Fitting a minibinder to a putative acetyltransferase

This site posed the problem of covering greasy and aromatic side chains while accommodating the charged groups and exposed backbone among them. Burying hydrocarbon is generally favorable, but a polar group stripped of water needs a new partner. The target was a putative acetyltransferase from the Rhizobium/Agrobacterium group, possibly one domain of it.

Target sequence: MHHYFRPITPDDSADLEKLWRTSWTLTYGPSLGPEALSKMLKDLDDNGVASMLPGTGERGYCMVRENEINGTAVIIERGDTAYLWGMYVHPQQQRKGLGSLLLNGVANTITDAQKVEIRVLGSSPQALAFYQTHGFVESGREAIDLLGKLTAEAIVMSAYVENLRPRFA

Starting binder: MSLAERLKDPEFAEEYFEEKRRIREELSEGGLSFEEFAEIHWPFFRDRGFTREEFLDILFVLVIRYFLFNQV

All structures and effects on binding were computed, not measured in an experiment. The 72-residue binder met the target through its first, second and fourth helices and its C-terminal tail. Each design was compared with the parent sequence, the best found up to that point.

The first design combined L7W, F17E and K20R, and the modelled interaction got weaker. Binder Trp7 moved from target Asn47 to Ala50, while Glu17 traded a ring lying against target Asn47, Ala50 and Ser51 for a hydrogen bond to Thr56. Arg20 reached the backbone of target Ser51 but lacked the lysine's salt bridge to Asp43. The pose also shifted, further obscuring each replacement's share.

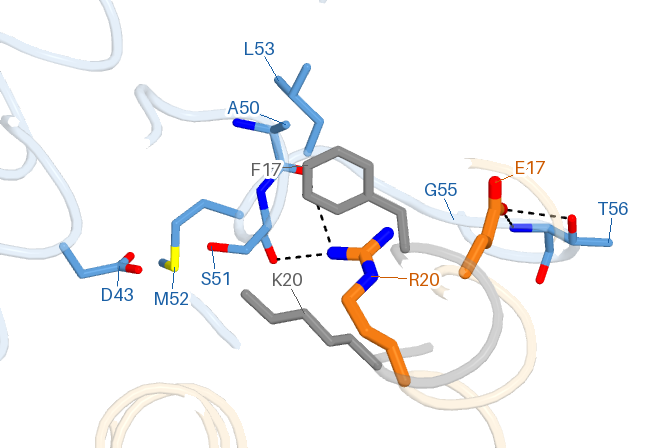
K20R and F17E near target Asp43, Ser51 and Thr56, with old side chains gray, new ones orange and target residues blue. These views use one predicted model apiece and draw its polar contacts as dashes; the discussion ignores those that don't recur across predictions.

K20L, L56F and Q71E also weakened the predicted interaction. Binder Phe56 made fuller contact with target Leu147, but Leu20 could not pair with Asp43, and Glu71 lost the glutamine's hydrogen bond to target Gln94. The missing polar bonds may have outweighed the added packing.

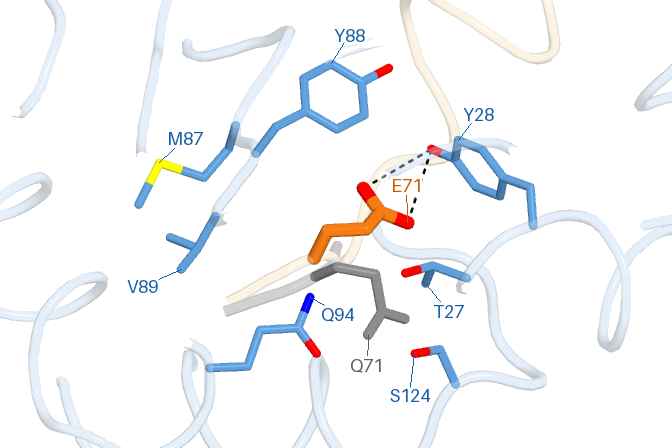
Q71E near target Thr27, Tyr28, Val89 and Gln94.

With S28I, L56I and Q71Y, the modelled interaction hardly changed. Binder Ile28 gave up a hydrogen bond to target Arg78 but reached Trp85 and bonded through its backbone to Arg119. Ile56 met target Leu147 and Lys149, while Tyr71 lost the glutamine's bonds and only grazed Val89. Gains and losses perhaps cancelled.

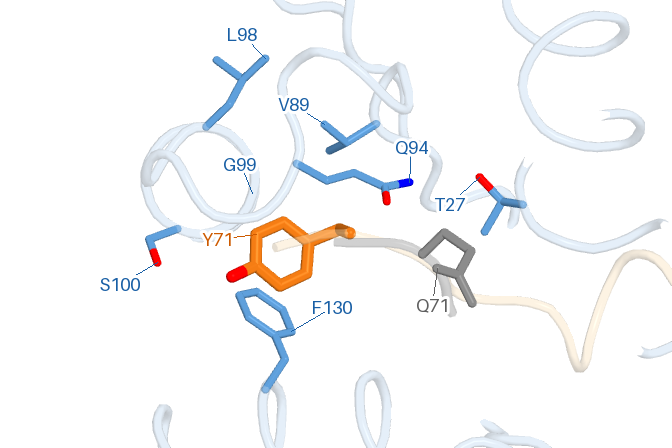
Q71Y near target Thr27, Val89 and Gln94.

N70A alone left the predicted interaction about the same. This asparagine in the binder's tail had only brushed target Met87 and Ala127, and alanine settled against Met87. The amide apparently contributed little.

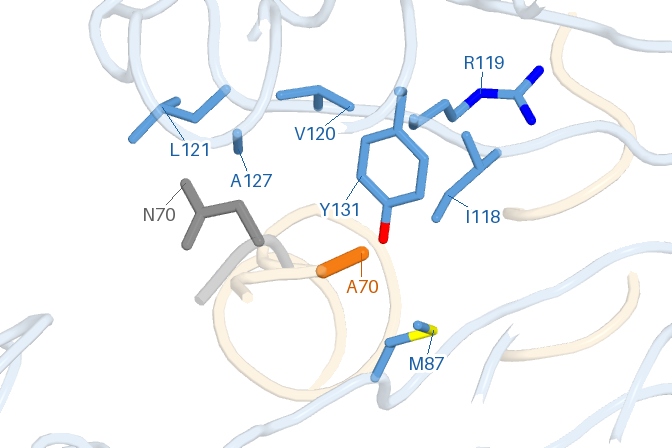
N70A near target Met87 and Ala127.

L3F, F17L and V72L made the modelled interaction far weaker, and the binder could not be placed reliably. Previously, binder Leu3 had skimmed target Asp46 and Asn47, Phe17 had covered Asn47, Ala50 and Ser51, and Val72 had nestled among Met87, Val89, Gly99 and Phe130. Without trustworthy new contacts, the cause remained open.

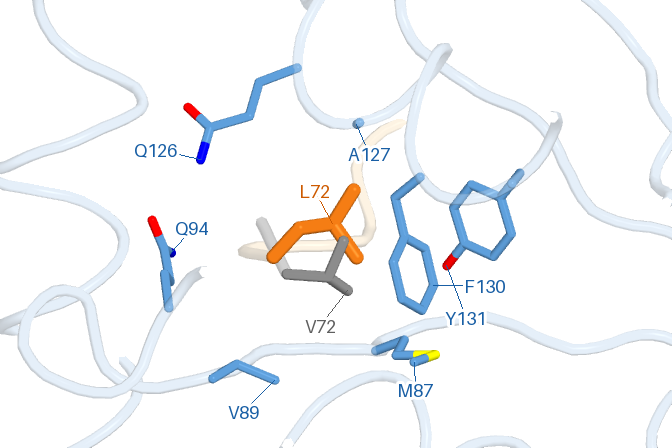
V72L near target Met87, Val89 and Phe130.

After Y16W, E25D and F67Q, the predicted interaction was weaker. Binder Trp16 lacked the tyrosine's hydrogen bond to target Asn47, and neighboring Phe17 lost its packing. Asp25 formed a salt bridge with target Arg78, while Gln67 kept Ile144 but lost Arg119. The reduced aromatic contact may have mattered, though no replacement was isolated.

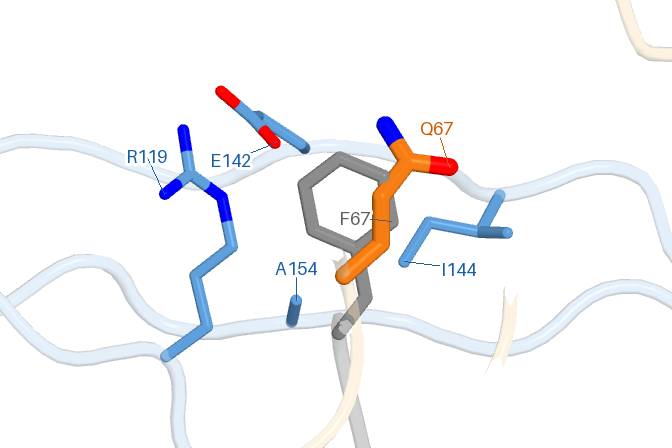
F67Q near target Arg119 and Ile144.

L3F by itself weakened the modelled interaction. The larger ring in the binder's first helix pressed against target Asn47, while binder Tyr16 and Phe17 lost their contacts with that residue. The new contact seemed to displace more useful ones.

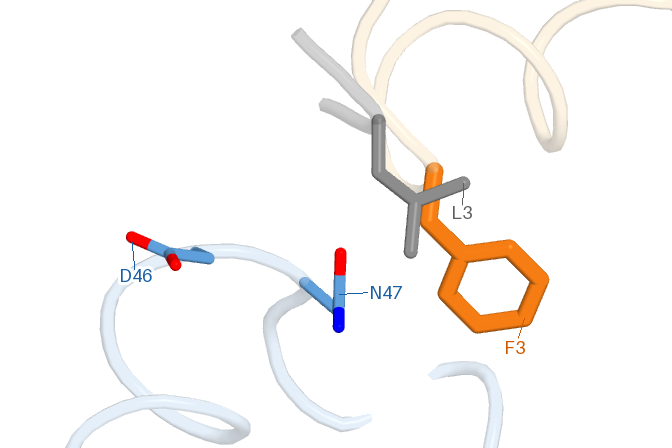
L3F beside target Asp46 and Asn47.

R65L, F69S and N70A together strengthened the predicted interaction, and this design became the parent sequence. In the binder's fourth helix, Arg65 had formed a salt bridge with target Asp43 while lying against Trp24, Met40 and Met52. Leucine gave up the bridge but kept those hydrophobic neighbors, plausibly suiting them better than a charged group did.

In the tail, Phe69 had rested on target Tyr88. The smaller Ser69 instead lay against Trp85 and Arg119, forming a backbone-to-backbone hydrogen bond with the latter, and Ala70 met target Tyr28 in the shifted pose. Since N70A had been neutral alone, the other replacements probably mattered more, but their contributions could not be separated.

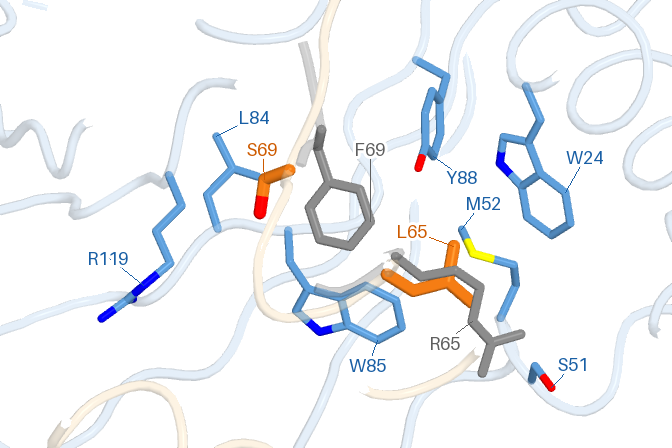
F69S and R65L near target Trp24, Met52, Trp85, Tyr88 and Arg119.

E25Q made no appreciable difference to the modelled interaction. Binder Glu25, in the second helix, had formed a salt bridge with target Arg78. In a shifted pose, glutamine bonded to the backbone of target Thr56 and, through its own backbone, to Arg78. The charge appeared dispensable.

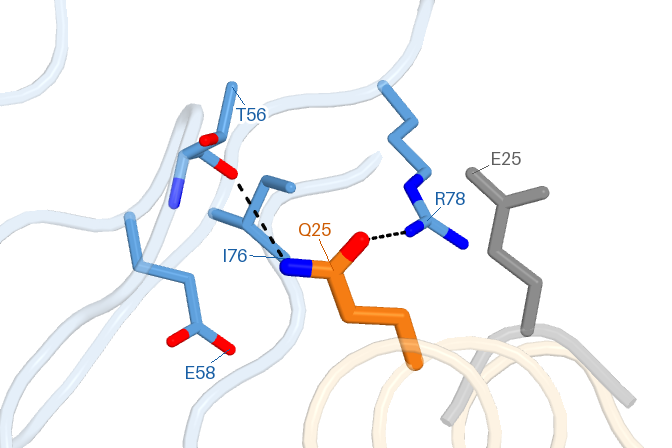
E25Q near target Thr56 and Arg78.

For F67I, the predicted interaction again held level. At the end of the binder's fourth helix, phenylalanine had spread across target strand residues 142–144 and 152–154. Isoleucine kept Ile144 and Ala154 and added Leu121, suggesting that a branched hydrophobe could do the ring's job.

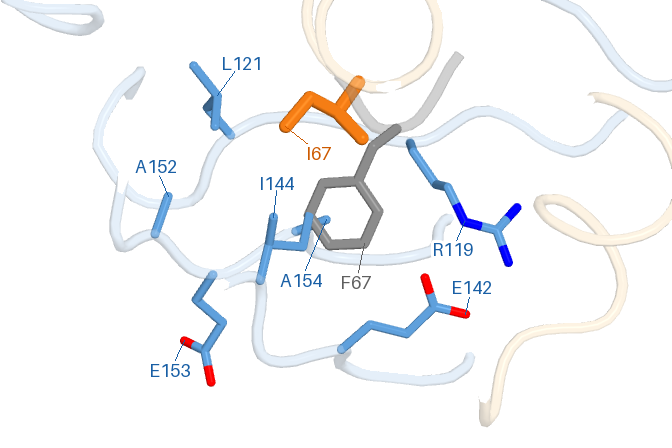
F67I near target Leu121, Ile144 and Ala154.

V61Y left the modelled interaction far weaker. Like valine, the tyrosine in the binder's fourth helix touched target Met40 and Asp43, but binder Leu62 and Leu65 lost contact with target Ser51. The bulky ring may have disturbed the seating of the helix, although the contacts did not fully explain so large an effect.

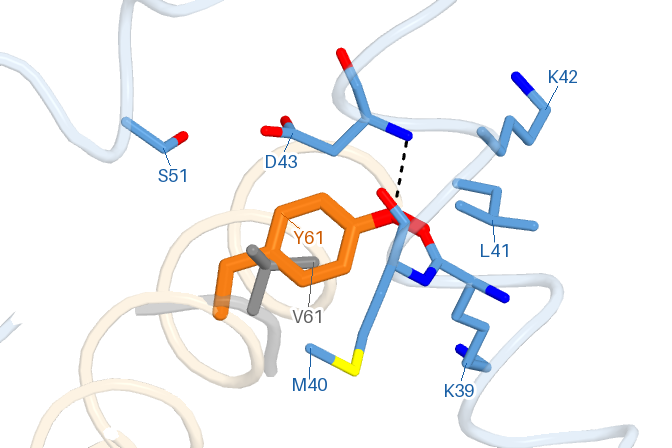
V61Y near target Met40, Asp43 and Ser51.

The predicted interaction also weakened with Y66Q. Binder Tyr66 had rested against target Trp85, which glutamine scarcely reached, and binder Phe67 lost part of its strand contact. A flexible amide was probably a poor substitute for an aromatic surface beside tryptophan.

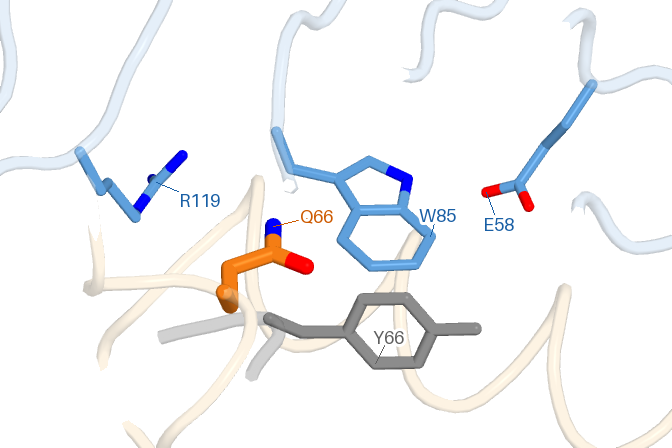
Y66Q near target Trp85 and Arg119.

A70G had essentially no effect on the modelled interaction. The binder's alanine had touched target Tyr28, whereas glycine made backbone hydrogen bonds to Met87 and Tyr131, perhaps compensating for the missing methyl group.

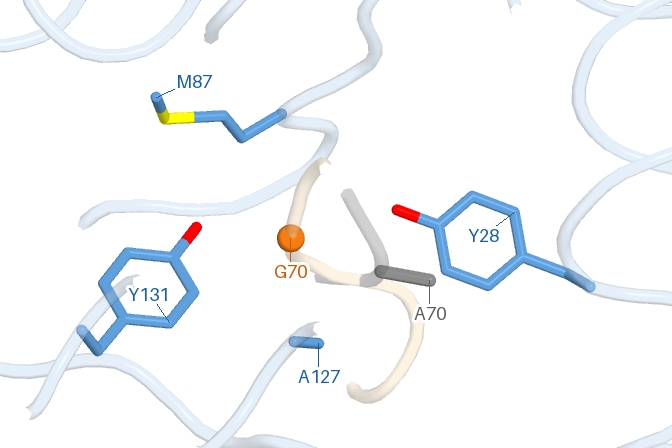
A70G near target Tyr28, Met87 and Tyr131, with the old binder laid onto the new pose.

A70S likewise left the predicted interaction much as it was. Serine exchanged target Tyr28 for Ile118 and Tyr131 and bonded backbone to backbone with Arg119. This tail position seemed able to settle in several comparable ways, and the parent sequence kept alanine.

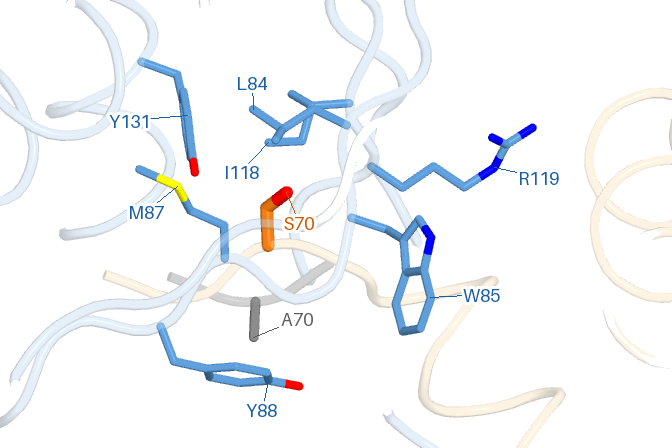
A70S near target Ile118, Arg119 and Tyr131.

With L62A, the modelled interaction got stronger, and the replacement entered the parent sequence. Leucine in the binder's fourth helix had leaned on target Ser51, while alanine had no consistent partner. Elsewhere, binder Tyr16 regained its hydrogen bond to target Asn47, but that had also happened with E25Q to no benefit. Less bulk may have let the helices seat better, though the contacts left the reason uncertain.

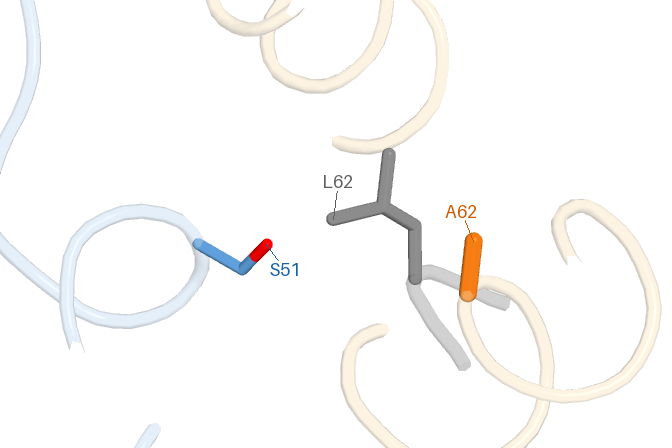
L62A beside target Ser51.

A4G, R24Y and L68G gave a weaker predicted interaction. Binder Gly4 nearly lost touch with target Asp46. Tyr24 kept target Trp85 but lacked the arginine's salt bridge to Glu58 and hydrogen bond to the Ser51 backbone. Gly68 surrendered the leucine's packing among target Tyr28, Leu121, Ala152 and Ala154. Any of these losses could have contributed.

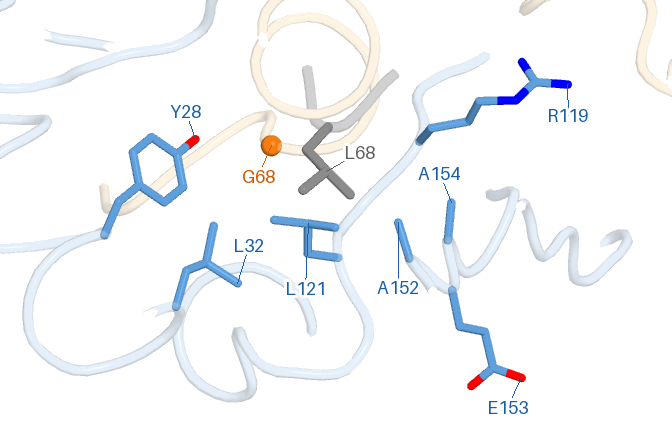
L68G near target Tyr28, Leu121, Ala152 and Ala154.

The best design carried L62A, R65L, F69S and N70A. Its modelled interaction was far stronger than that of the starting binder, and its interface was predicted with confidence.

Final binder: MSLAERLKDPEFAEEYFEEKRRIREELSEGGLSFEEFAEIHWPFFRDRGFTREEFLDILFVAVILYFLSAQV

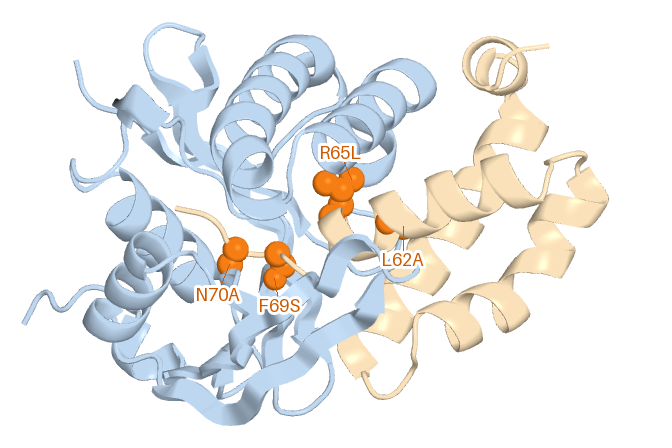
The final complex, with the target pale blue, the binder pale orange and side chains that differ from the start shown as orange spheres.

The predictions favored a hydrophobic fourth helix with carefully limited bulk. On the binder, that meant valine at 61 against target Met40, alanine at 62, an aromatic ring at 66 beside target Trp85, and phenylalanine or isoleucine at 67 against target Ile144. Binder Phe60, Val63 and Ile64 covered the patch around target Leu146 but were never varied. Leu65 among target Trp24, Met40 and Met52 was favored together with a small Ser69, in a tail that bonded to target backbone. Alanine, glycine and serine served equally at 70.

Evidence from combined replacements supported keeping binder Lys20 and Arg24 opposite target Asp43 and Glu58, Tyr16 and Phe17 near target Asn47, and hydrophobic Leu68 and Val72 in the tail. The clearest things to avoid, according to the predictions, were tyrosine at binder position 61, phenylalanine at 3 and glutamine in place of the ring at 66.